# Changes to a minibinder against a bacterial DUF3224 domain-containing protein

Target sequence: MNLKVITMGDKIADFELKHRGSSFSEGENGKLIEVSDWETEGDNEVYGAVYGSLTVVHDINDPDAKTGEIRWAGEGFSPDGTKTIGFQSGTWKMSGNHEWELSMKGRDSKEGDVYTESKIALNTLTWTGTVYKG

Starting binder sequence: DEELEELYRRLARELRKFARAARSEKEFREAYKDILNFMNYQALVYAEDHGIPVEEAERRFERVKRRIKRLFLRELRRVRRRLRRQ

Backbone model:
Amino acid sequence: MNLKVITMGDKIADFELKHRGSSFSEGENGKLIEVSDWETEGDNEVYGAVYGSLTVVHDINDPDAKTGEIRWAGEGFSPDGTKTIGFQSGTWKMSGNHEWELSMKGRDSKEGDVYTESKIALNTLTWTGTVYKG
Amino acid sequence: DEELEELYRRLARELRKFARAARSEKEFREAYKDILNFMNYQALVYAEDHGIPVEEAERRFERVKRRIKRLFLRELRRVRRRLRRQ
């Protein structure tokens, strides 16, 4: 009996992304819009070279928020010559000092419906996680 | 909420099955983490299906998570006892 079969879809890939930079802008009603850019530090086995952006909205009136919404948009250039486009959205939750756990779902052109569990650590500027079939 | 109660019953059955099958404490803890990840995914699905904010769905799922955690801790003691006898 496979201990994992009936709780989630199959694991598609583990991933590691490195932070490239962030852009900030002022939104309405005291919102701070952060778009951070991320890329693989080597080819992901499934998605290849990945480039994308994570959008987080912060609030000047709640700077100590421990949760919030996130959106991902990105593309991958796979070793087999295919190009993938994907979108996910979900939430972040503070899990430690400048560490965040992220849960997202969405879809990509290679795997269809997907779900991602991951973590960002500021001290290493690294985003690691696992993508599952949704 | 009957949908969440049914989810709890399914996950509880799976957790008990994992407890009986686990060959190590580490393997059982990994199964628990998979169940937690599944609940995070299901909260996002629930929010979409019911047209409610994700924050509200997550609040409703916290009750299920607490019940599963209590069961996990109980079953962990049983796993440890079983493994000591081997």

All structures and binding effects described here were predicted by computation, not measured.

## Across the binder's helices

The first variant, F18Y/E48W, lowered predicted affinity. It added a hydroxyl on helix 1 and replaced an acid on helix 2 with a bulky ring. Neither it nor the starting design docked convincingly, so contacts could not explain the loss. The starting design remained the incumbent.

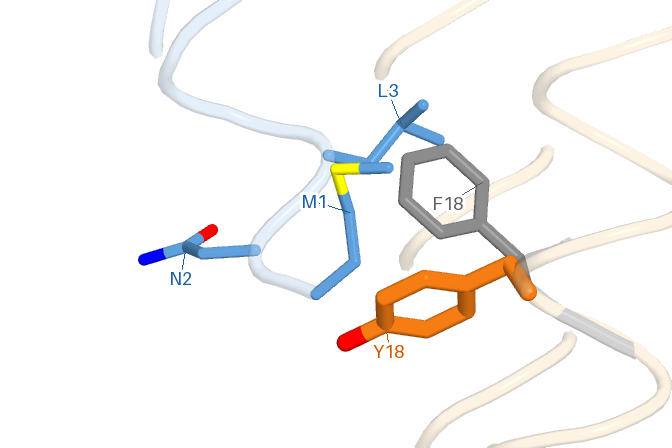
F18Y near target Met1, Asn2 and Leu3, with the old binder overlaid on the new pose (old side chain gray, new orange, target blue). The close-ups each come from a single predicted structure, whose polar contacts are dashed; the text counts only contacts that most of the models share.

With L11V/V54P, predicted affinity rose, and this variant became the incumbent. A credible pose emerged, in which binder Pro54 on helix 3 lay against target Glu69, while binder Val11 made no lasting contact. Proline may have steadied the start of its helix, though neither change was tested alone.

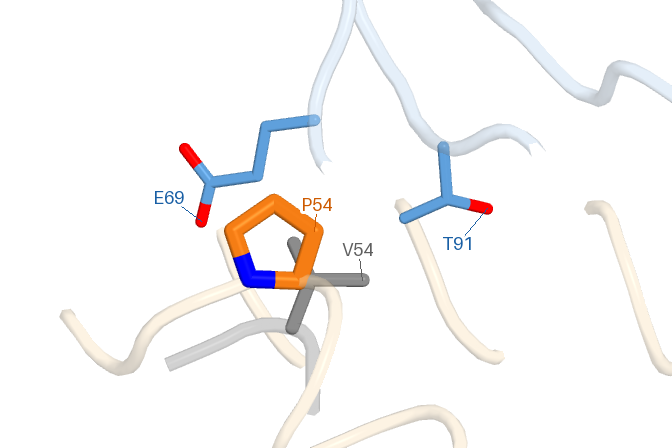
V54P beside target Glu69 and Thr91.

## Helix 2 and its flanks

E14Q/N37D/F38D/Y41R sent predicted affinity sharply down. In the incumbent, binder Phe38 had covered target Val5, Ile6 and Thr7, and binder Tyr41 had rested among target Met8, Lys105, Tyr115 and Gly134. Charged replacements probably suited these partly nonpolar surfaces poorly, and binder Asp37 may have repelled target Glu117. No reliable pose remained.

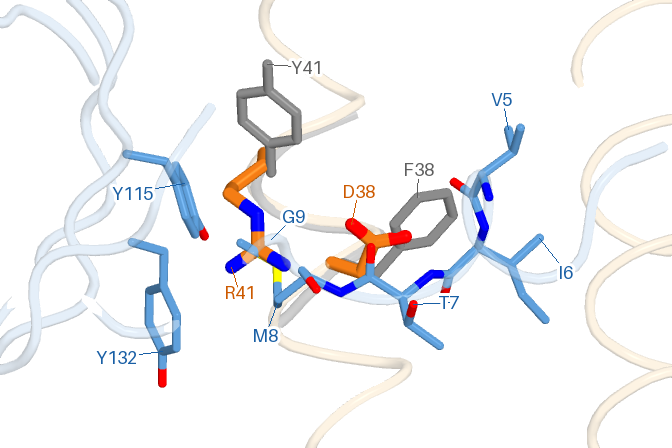
Y41R and F38D overlaid on the earlier pose, near target Val5 to Gly9, Tyr115 and Tyr132.

Predicted affinity also fell steeply with N40L/K65E. Leucine could not reproduce the hydrogen bond from binder Asn40 to target Glu117. Reversing the charge of binder Lys65 might have eased repulsion from target Lys93, but the pair left the docking uncertain.

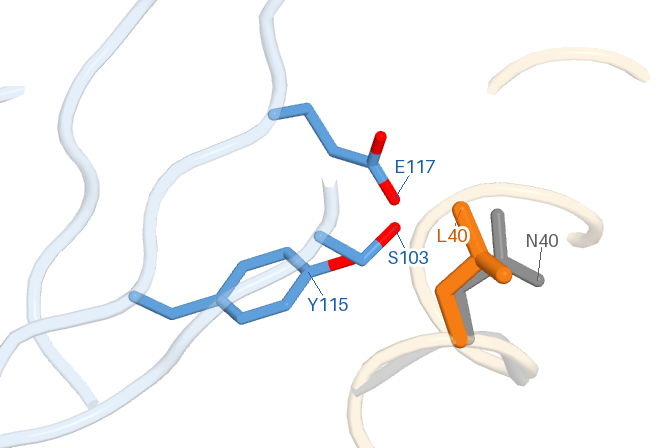
N40L overlaid on the earlier pose, near target Ser103, Tyr115 and Glu117.

E14D/P53I left predicted affinity essentially level, and the incumbent stayed. Binder Glu14 had leaned on target Ile6, whereas the shorter Asp14 grazed target Met8 in a different pose. Binder loop position 53 lost its faint contact with target Glu69.

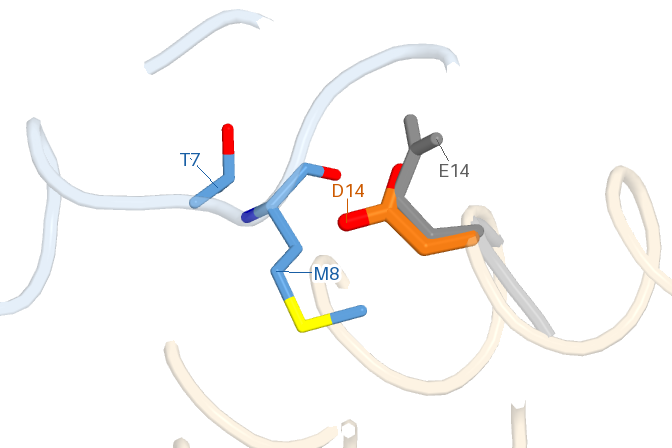
E14D near target Thr7 and Met8, with the old binder overlaid on the new pose.

L44G/E55Y caused a large fall in predicted affinity. Binder Leu44 had nestled against target Ser103, Met104, Lys105 and Tyr115. Glycine removed that side chain and probably loosened the helix, while tyrosine replaced binder Glu55, a hydrogen-bond partner of target Thr67 and Gly68. Either change could have cost the variant its defined pose.

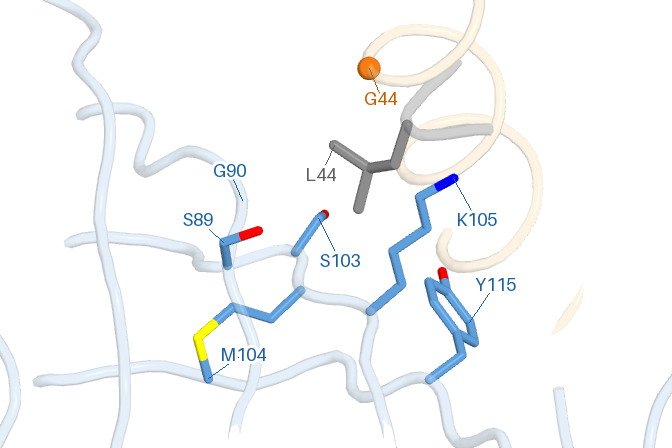
L44G with target Ser89, Gly90, Ser103 to Lys105 and Tyr115.

Predicted affinity fell with D34T/N40T. Binder Asp34 had made no persistent contact, so a plausible cause was loss of the bond from binder Asn40 to target Glu117. Branched threonines also tend to suit helices poorly, and this variant could not be placed reliably.

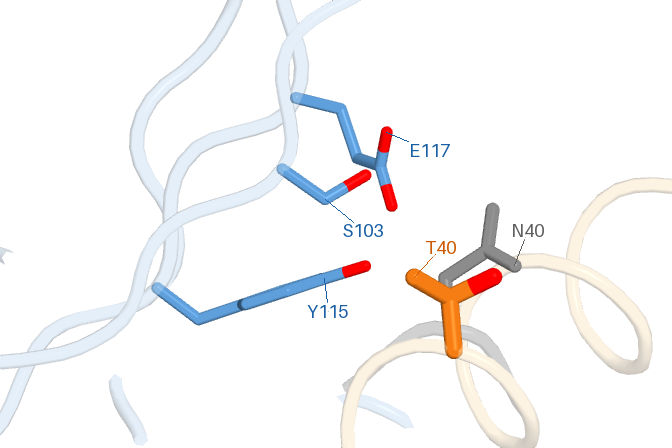
N40T near target Ser103, Tyr115 and Glu117.

## The target's strands and N-terminal segment

P53S/E55I raised predicted affinity and was carried forward. Binder Ile55 gave up glutamate's hydrogen bonds but fitted against target Thr67, Gly68, Glu69 and Thr91. Removing an acid beside target Glu69 while extending the packing may have outweighed those bonds. Binder Ser53, like the proline before it, only brushed that glutamate.

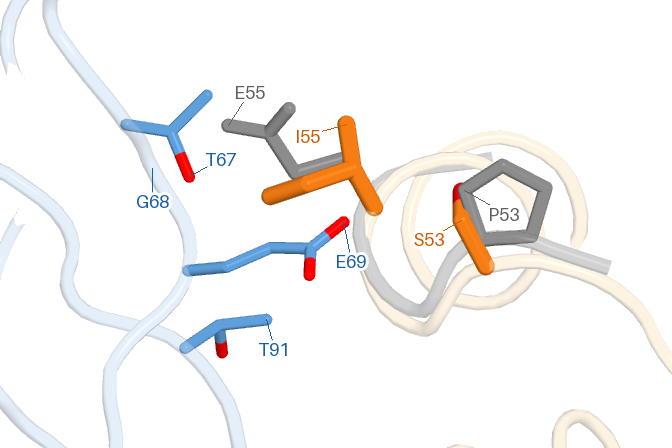
E55I and P53S with target Thr67, Gly68, Glu69 and Thr91.

V11W/N40D lowered predicted affinity. Binder Trp11 made fuller contact with target Ile6, and binder Asp40 formed a salt bridge to target Lys93. However, the hydrogen bond to target Glu117 gave way to a presumably repulsive pairing of acids. Contacts with target Met8, Glu69 and Gly134 were lost elsewhere.

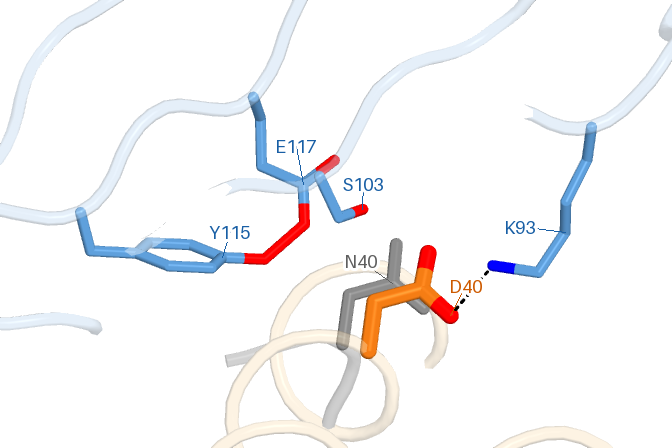
N40D among target Lys93, Ser103, Tyr115 and Glu117.

Predicted affinity rose with R10A/A31G/I35M/Y41F, which became the incumbent. Binder Phe41 kept tyrosine's neighbors, added target Met8 and made a backbone hydrogen bond to target Tyr115. Binder Ala10 and Glu6 met target Ile6 and Leu3, respectively, while binder Gly31 and Met35 had no consistent partners. Closer packing on the target's N-terminal segment may have helped, but no single change could be credited.

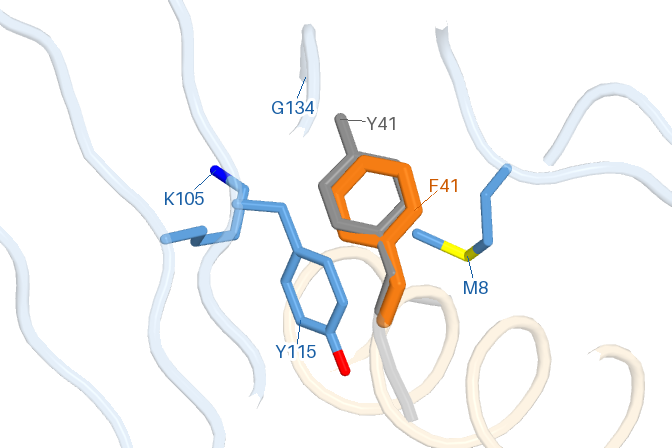
Y41F among target Met8, Lys105, Tyr115 and Gly134.

N37H/N40Y brought predicted affinity down. Binder His37 preserved asparagine's contacts, whereas binder Tyr40 lay against target Lys93 and no longer bonded to target Glu117. That made position 40 the likelier cause, although a contact with target Leu3 also disappeared.

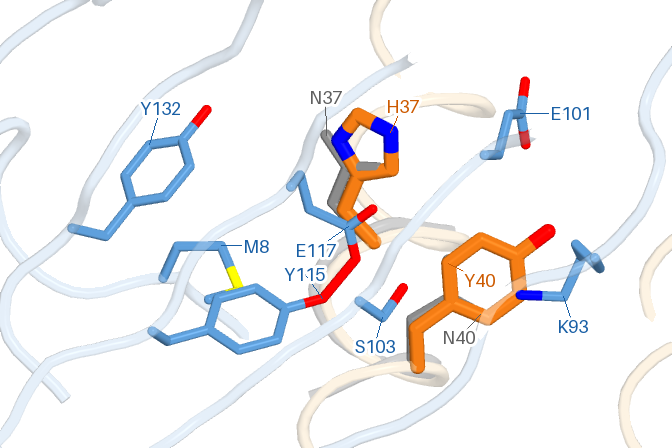
N37H and N40Y with target residues including Lys93, Tyr115 and Glu117.

A steep fall in predicted affinity followed E3L/A10Y/N40M/E48D. Binder Met40 touched target Thr91 and Ser103 but lacked the bond to target Glu117. Binder Leu3 and Tyr10 lost hold of target Met1 and Ile6, and binder Phe38 also parted from that isoleucine. The salt bridge to target Lys105 survived with binder Asp48, suggesting that the damage lay elsewhere.

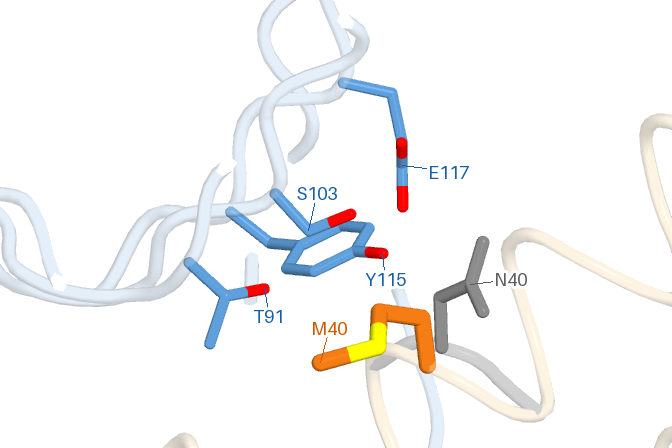
N40M near target Thr91, Ser103, Tyr115 and Glu117.

N37A/E58Q lifted predicted affinity, and both changes were kept. Binder Ala37 traded contacts with target Tyr115 and Glu117 for one with target Met8, a reasonable match for a methyl group. Binder Gln58 retained the hydrogen bond to target Thr91 and added packing against it, while binder Leu44 reached target Gly90. The gain could have come from either change.

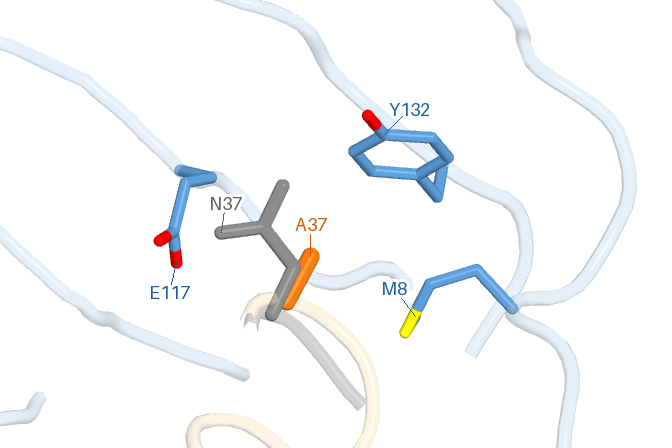
N37A with target Met8, Glu117 and Tyr132.

## The aromatic positions of helix 2

Predicted affinity fell with F38Y/F41Y. Binder Tyr38 gained a hydrogen bond to the backbone of target Val5, and binder Tyr41 kept phenylalanine's neighbors, although binder Gln58 lost its packing against target Thr91. Contacts were mostly gained, so they did not readily explain the result.

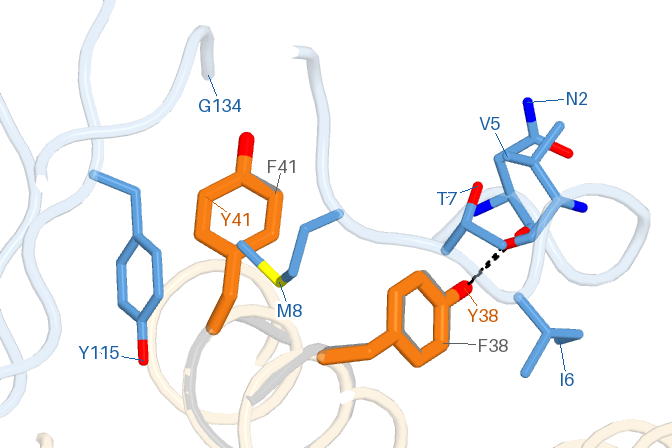
F38Y and F41Y with target residues including Val5 to Met8, Tyr115 and Gly134.

E14Q/F41Y raised predicted affinity and became the incumbent. Binder Gln14 left target Ile6, the restored binder Tyr41 left target Met8, and contacts with target Met1 disappeared. In exchange, binder Asp34 and Ala37 settled against target Tyr132, with the aspartate forming a hydrogen bond that may have helped. Since tyrosine was acceptable at position 41 here, F38Y seemed the likelier liability in the preceding variant.

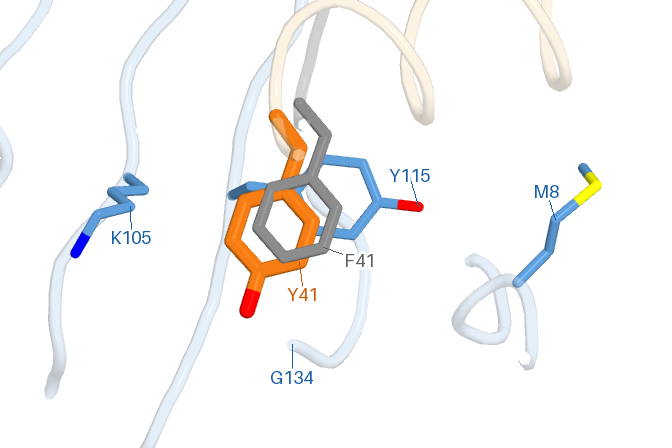
F41Y among target Met8, Lys105, Tyr115 and Gly134.

With E30I/F38Y, predicted affinity dropped sharply. Binder position 30 made no sustained contact before or after. Binder Tyr38 again bonded to the backbone of target Val5, but binder Asp34 and Ala37 lost target Tyr132. The hydroxyl may have shifted helix 2 or been costly to remove from water, though an effect of E30I could not be excluded.

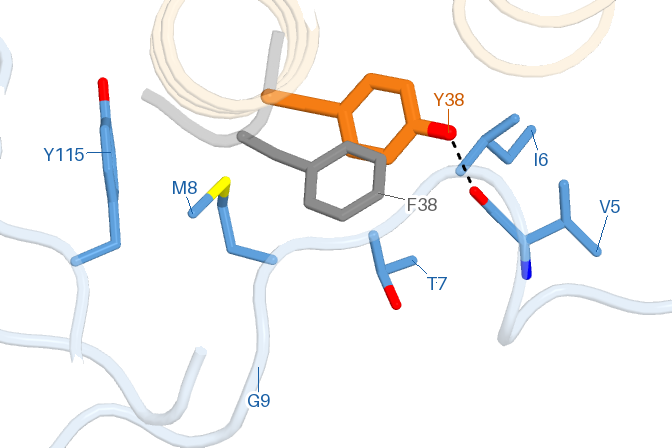
F38Y beside target Val5 to Gly9 and Tyr115.

## The whole interface

The best design was the incumbent left by E14Q/F41Y, with predicted affinity far above the start and a confidently modelled interface. It carried R10A/L11V/E14Q/A31G/I35M/N37A/P53S/V54P/E55I/E58Q, with position 41 back at tyrosine.

Final binder sequence: DEELEELYRAVARQLRKFARAARSEKEFREGYKDMLAFMNYQALVYAEDHGISPIEAQRRFERVKRRIKRLFLRELRRVRRRLRRQ

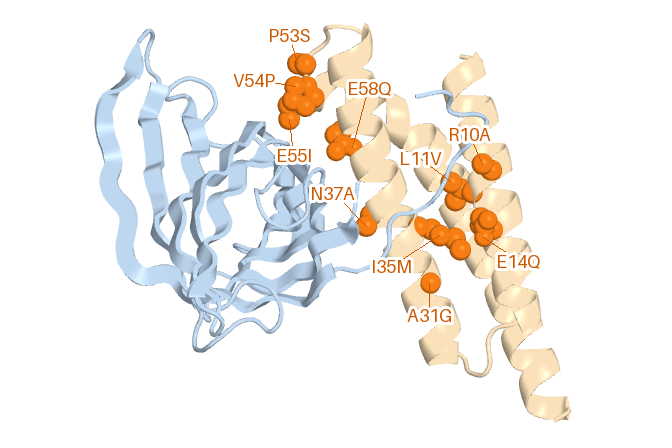
The final complex, with the target pale blue, the binder pale orange and side chains that differ from the start as orange spheres.

The predictions favored an interface carried by binder helices 2 and 3, although changes always came in groups, so each preference was an inference. On helix 2, they favored Phe38 against target Ile6 and Met8, and an aromatic ring at 41 against target Lys105, Tyr115 and Gly134. Neutral, polar Asn40 bonded to target Ser103 and Glu117. Nonpolar Leu44 and Val45 and acidic Glu48 surrounded target Lys105, while Asp34 and a small Ala37 met target Tyr132.

On helix 3, they favored uncharged Pro54, Ile55 and Gln58 over the target patch around Glu69 and Thr91, with binder Glu62 pairing with target Lys93. The changes to avoid appeared only in variants of lower predicted affinity: any tested replacement of binder Asn40, tyrosine at 38, charges at 38 or 41, and glycine at 44.